# Designing a minibinder against the repressor YcgE

How does a small helical protein grip a surface that mixes charged, aromatic and aliphatic side chains? That is the problem posed by this site on the HTH-type transcriptional repressor YcgE from Dermatophilus congolensis, where lysine and arginine lie among tyrosines and prolines. All structures and outcomes here are computed predictions, untested by experiment.

Target sequence: MKIGDLALRAGVTVKALRYYESLGLLSPGRSENGYRVYSERDFLVTCEIRHLASCGIPPSRVRPFIECLDSGNEYSDDCPEAARLYEETMVEIERVMGELTRRHATLGEHLRRREERRLAAESSSLGD

Starting binder, 93 residues: PSEERRKLIEGIELAKKIIGELLEIRFGNASREEKVRKLAEAEEKADKVHDAMEFGNTISDPELEPLKKELAEKLDQYLVLFYGLRAKYVDNQ

The binder meets the target with its second and third helices. Every mutation is in the binder, and each design is built on and compared with the current lead, initially the starting sequence.

## Leu79Phe

Problem: What does Leu79Phe do in helix 3?

Solution: The score is essentially unchanged, so leucine stays. Leucine rests against target Tyr19 and Pro59, and phenylalanine also reaches target Ala16 and Tyr20. The ring apparently fits, but its extra contacts bring no predicted advantage.

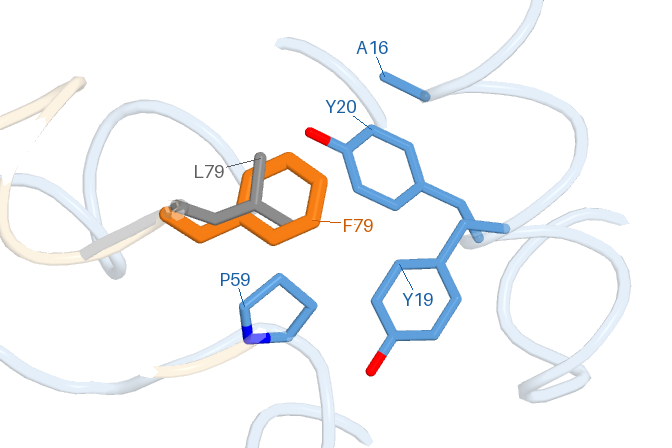
Leu79Phe, with the old side chain gray, the new one orange, and target Ala16, Tyr19, Tyr20 and Pro59 blue. In every panel, a dashed line is a polar contact in that particular model; the discussion ignores those that don't recur across predictions.

## Asp47Trp and Asp91Val

Problem: Can Asp47Trp in helix 2 and Asp91Val in helix 3 replace two acids?

Solution: The design is far inferior by the score, and its placement is uncertain. In the lead, Asp47 lies against target Lys15 and Asp91 forms a salt bridge with target Arg50. Hydrophobic groups probably suit these positive neighbors poorly, though either mutation could be responsible.

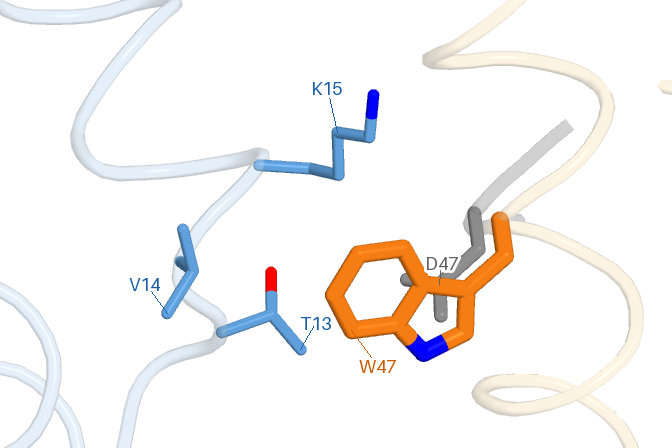
Asp47Trp near target Thr13, Val14 and Lys15.

## Tyr83Leu

Problem: How does Tyr83Leu fare in helix 3?

Solution: It underperforms in silico. Tyrosine spans target Val12, Arg50, Ala53 and Ser54, whereas leucine keeps only Arg50 and Ala53. The smaller side chain seems unable to cover the patch.

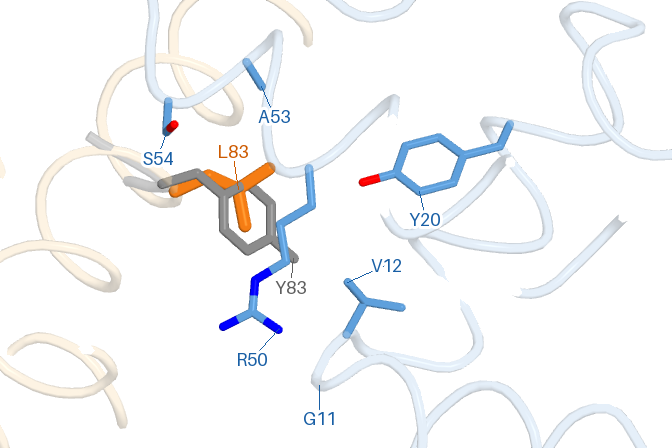
Tyr83Leu among target Val12, Tyr20, Arg50, Ala53 and Ser54.

## Asp51Ala and Tyr83His

Problem: What follows from pairing Asp51Ala in helix 2 with Tyr83His?

Solution: The pair is predicted to diminish binding. Alanine gives up the salt bridge to target Lys15. Histidine keeps target Val12 and hydrogen-bonds to the backbone of target Thr13, but loses tyrosine's other partners. Both losses may matter.

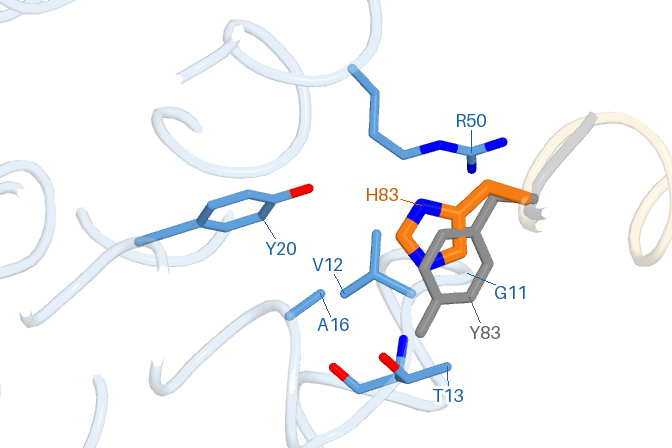
Tyr83His near target Val12, Thr13 and Arg50, with the old binder laid onto the new pose.

## Arg86Gln

Problem: What happens when Arg86Gln removes a charge from helix 3?

Solution: The predicted effect is positive, and this design becomes the current lead. Arginine hydrogen-bonds to the backbone of target Gly11 but sits near target Arg50, another positive charge. Glutamine hydrogen-bonds to Arg50 instead, likely turning repulsion into attraction. Binder Tyr83 also gains a hydrogen bond to target Tyr20.

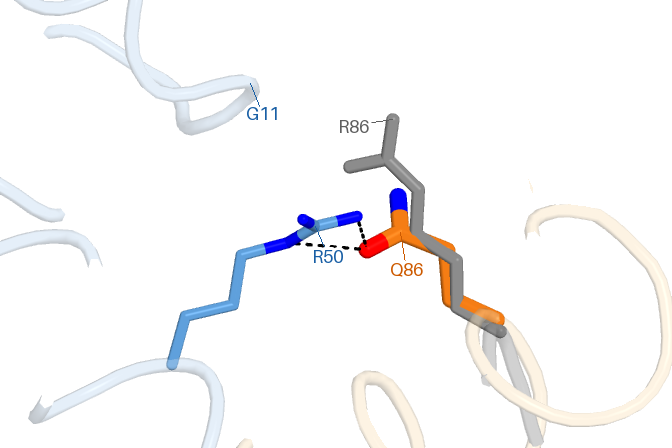
Arg86Gln beside target Gly11 and Arg50.

## Asn29Ser

Problem: Does Asn29Ser, in a loop, matter?

Solution: The predicted effect is negligible, and asparagine stays. Neither residue makes lasting contact with the target, which probably explains the indifference.

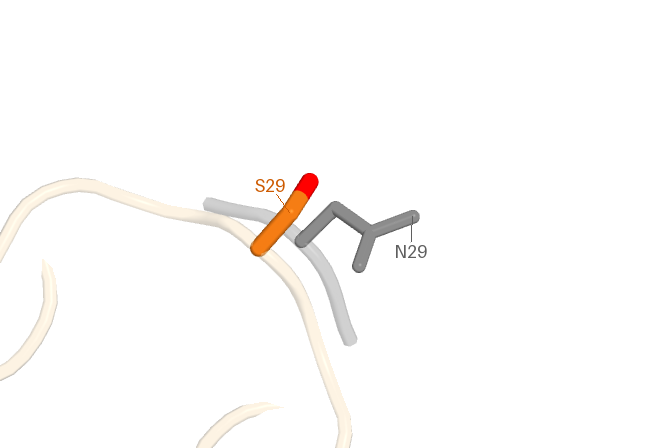
Asn29Ser, with no target residue close enough to draw.

## Asp76Leu

Problem: What does Asp76Leu do in helix 3?

Solution: It underperforms badly in silico, with no reliably modelled complex. Aspartate hydrogen-bonds to target Tyr19 and Ser60 while touching target Pro58. Leucine is similar in size but cannot accept those bonds, a likely cause of the drop.

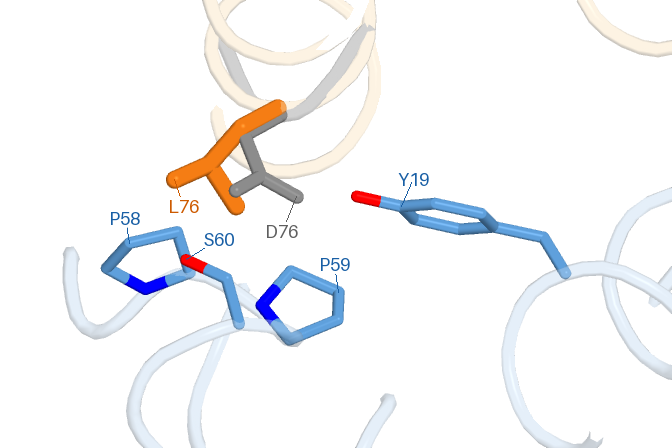
Asp76Leu laid onto the earlier pose, near target Tyr19, Pro58 and Ser60.

## Glu54Phe and Val80Phe

Problem: How do two new rings fare, Glu54Phe in helix 2 and Val80Phe in helix 3?

Solution: The predicted effect is strongly negative, and the binding mode is uncertain. In the lead, Glu54 forms a salt bridge with target Arg18, and Val80 nestles against target Ala53, Gly56 and Pro58. Lost charge pairing, crowding or both could be at work.

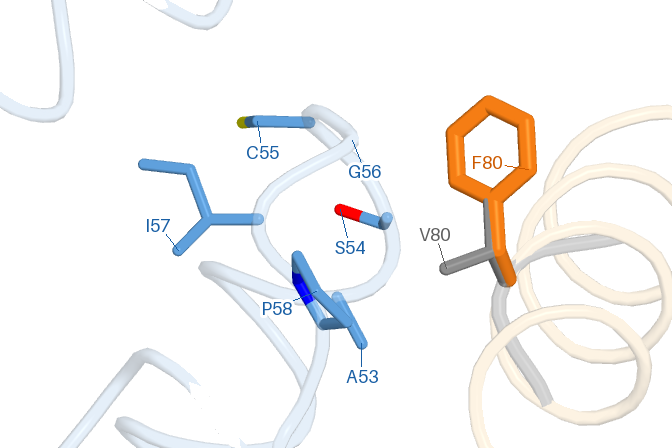
Val80Phe beside target Ala53, Gly56 and Pro58.

## Ala72Lys and Gly84Pro

Problem: What comes of Ala72Lys with Gly84Pro, both in helix 3?

Solution: This design is superior by the score and becomes the current lead, keeping Gln86. Alanine only grazes target Tyr19, while the longer lysine lies against target Ser60. Proline turns glycine's faint touch on target Ser54 into packing, as binder Tyr83 loses that contact. Fuller packing may explain the gain, even though proline often strains helices, but neither mutation can be credited alone.

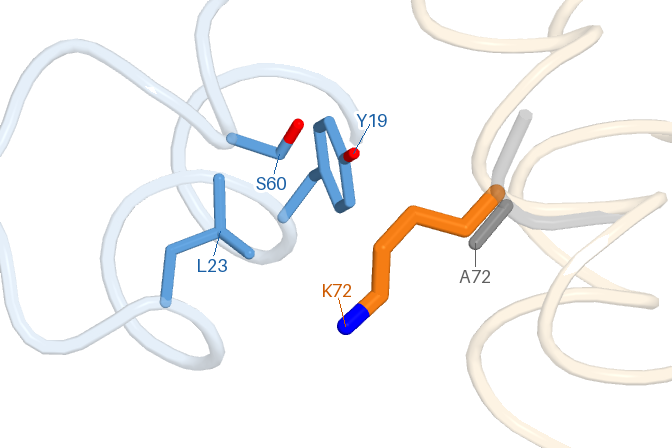
Ala72Lys near target Tyr19, Leu23 and Ser60.

## Leu79Arg and Tyr83Met

Problem: How does the binder respond to Leu79Arg with Tyr83Met?

Solution: Predicted binding falls sharply, and no dependable pose emerges. Arginine puts a charge where leucine meets target Tyr19 and Pro59. Methionine lacks the ring that rests on target Val12 and Arg50, and the hydroxyl that bonds to target Tyr20. Either could be costly.

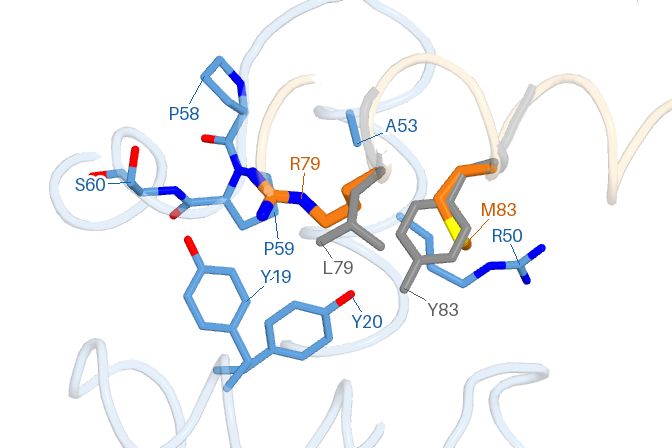
Leu79Arg and Tyr83Met laid onto the earlier pose, near target Tyr19, Tyr20, Arg50 and Pro59.

## Glu43Gln and Leu79Val

Problem: What about Glu43Gln in helix 2 together with Leu79Val?

Solution: The design is inferior by the score. Glutamine touches target Thr13 as glutamate does, while valine keeps target Pro59 but loses Tyr19. Elsewhere, binder Asp47 gains packing and a hydrogen bond with target Thr13, and binder Val80 loses target Ala53. Valine's short reach is a plausible cause, though the removed charge may contribute.

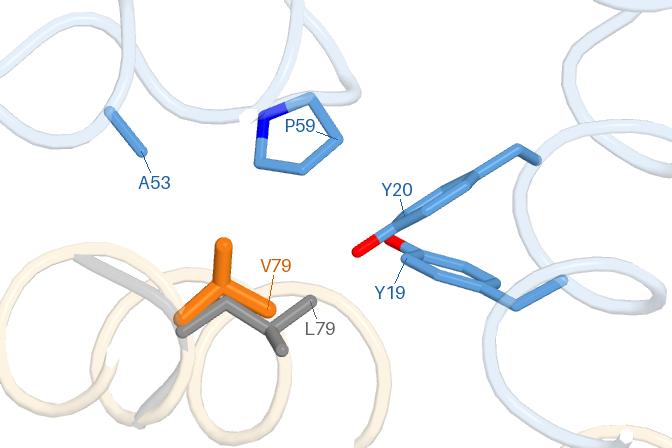
Leu79Val near target Tyr19, Tyr20, Ala53 and Pro59.

## Tyr83Phe

Problem: What is the effect of Tyr83Phe, which removes one hydroxyl?

Solution: It is predicted to diminish binding greatly. The ring still meets target Val12 and Arg50 and adds Ala53, while binder Glu54 gains packing on target Arg18. The hydrogen bond to target Tyr20 is gone, however, suggesting that extra packing cannot replace it.

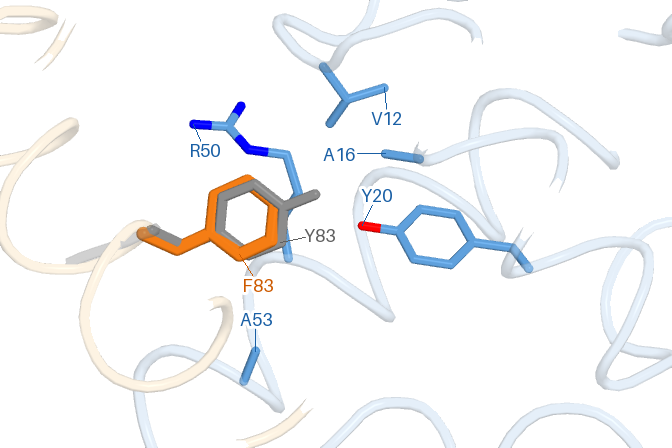
Tyr83Phe among target Val12, Tyr20, Arg50 and Ala53.

## Gln86Tyr

Problem: Does Gln86Tyr suit helix 3?

Solution: It underperforms by a wide margin in silico. In the current lead, glutamine hydrogen-bonds to both target Arg50 and the backbone of target Gly11. Tyrosine merely brushes Arg50, perhaps because its rigid ring cannot aim the hydroxyl at either partner.

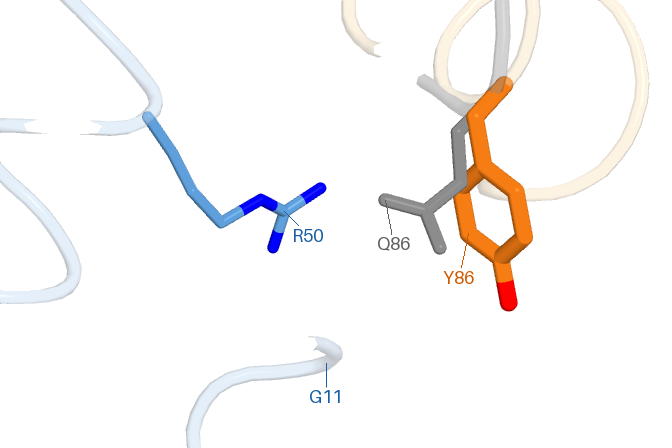
Gln86Tyr beside target Gly11 and Arg50.

## Asp76Ile

Problem: How does Asp76Ile compare with the current lead?

Solution: It is far inferior by the score and cannot be placed with confidence. Like leucine, isoleucine cannot hydrogen-bond to target Tyr19 and Ser60. Two hydrophobic shapes giving the same result point to a need for polarity.

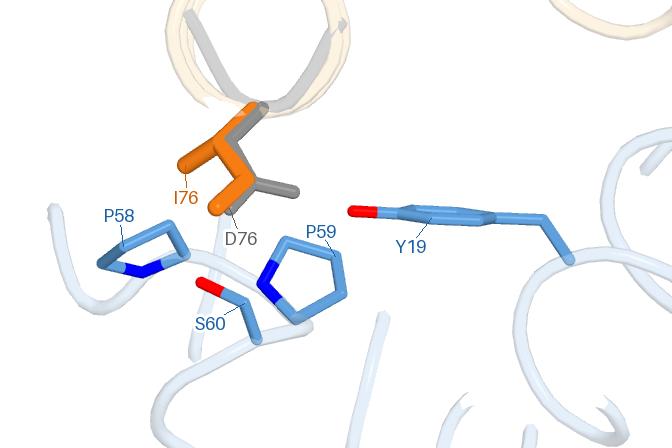
Asp76Ile laid onto the earlier pose, near target Tyr19, Pro58 and Ser60.

## Leu79Ile

Problem: Does swapping isomers, Leu79Ile, make a difference?

Solution: The predicted effect is negative. Both residues touch target Tyr19 and Pro59, and binder Glu54 gains packing on target Arg18, so the contacts do not explain it. Isoleucine and valine both branch next to the backbone, which may suit this helical position less well than leucine or phenylalanine.

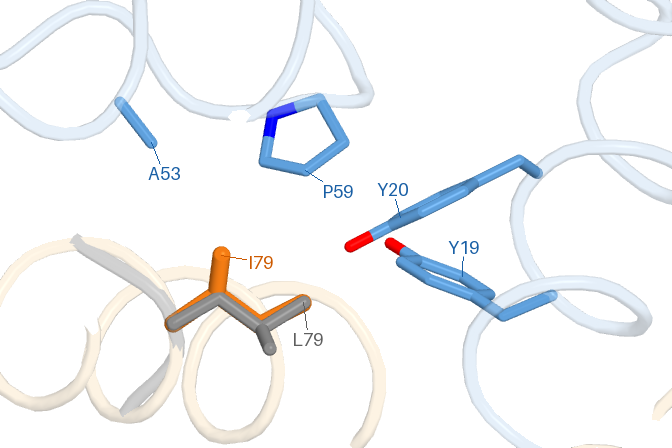
Leu79Ile near target Tyr19, Tyr20, Ala53 and Pro59.

## Glu43Lys

Problem: What does the charge reversal Glu43Lys do?

Solution: The variant is far inferior by the score. Lysine still touches target Thr13, but binder Gln86 loses its hydrogen bond to target Arg50. Positive charge may be unwelcome near this basic surface, although the local contact does not account for so large a drop.

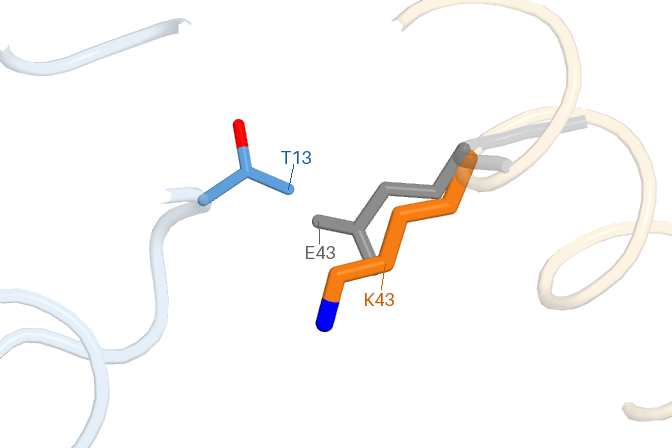
Glu43Lys beside target Thr13.

## The final design

The best design carries Ala72Lys, Gly84Pro and Arg86Gln. It far outperforms the start in silico, and its interface is modelled with confidence.

Final sequence: PSEERRKLIEGIELAKKIIGELLEIRFGNASREEKVRKLAEAEEKADKVHDAMEFGNTISDPELEPLKKELKEKLDQYLVLFYPLQAKYVDNQ

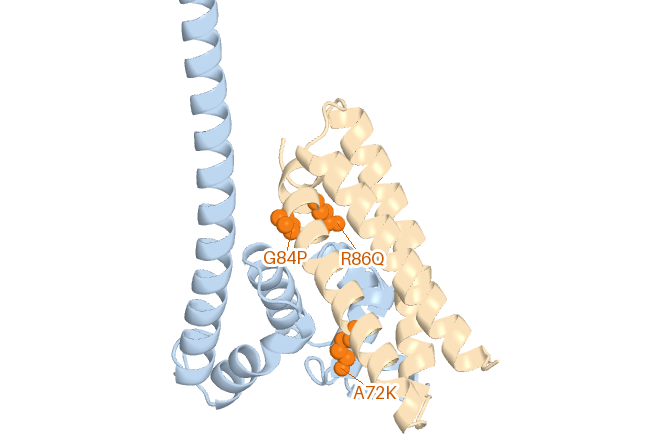
The final complex, with the target pale blue, the binder pale orange and side chains that differ from the start as orange spheres.

## What this target wants

The predictions favor precise polar partners around a hydrophobic center. On the binder, Asp76 accepts hydrogen bonds from target Tyr19 and Ser60, Tyr83 supplies both a ring and a hydroxyl for target Tyr20, and neutral Gln86 links target Gly11 and Arg50. Between them, position 79 takes leucine or phenylalanine against target Tyr19 and Pro59, with compact Val80 alongside. Lys72 and Pro84 are favored as a pair.

The favored designs also keep Glu43, along with Asp47, Asp51, Glu54 and Asp91 near the target's basic residues, although those four are only changed alongside other mutations. The predictions argue against hydrophobic residues at binder position 76, valine or isoleucine at 79, replacing Tyr83, tyrosine at 86, and positive charge at 43 or 86.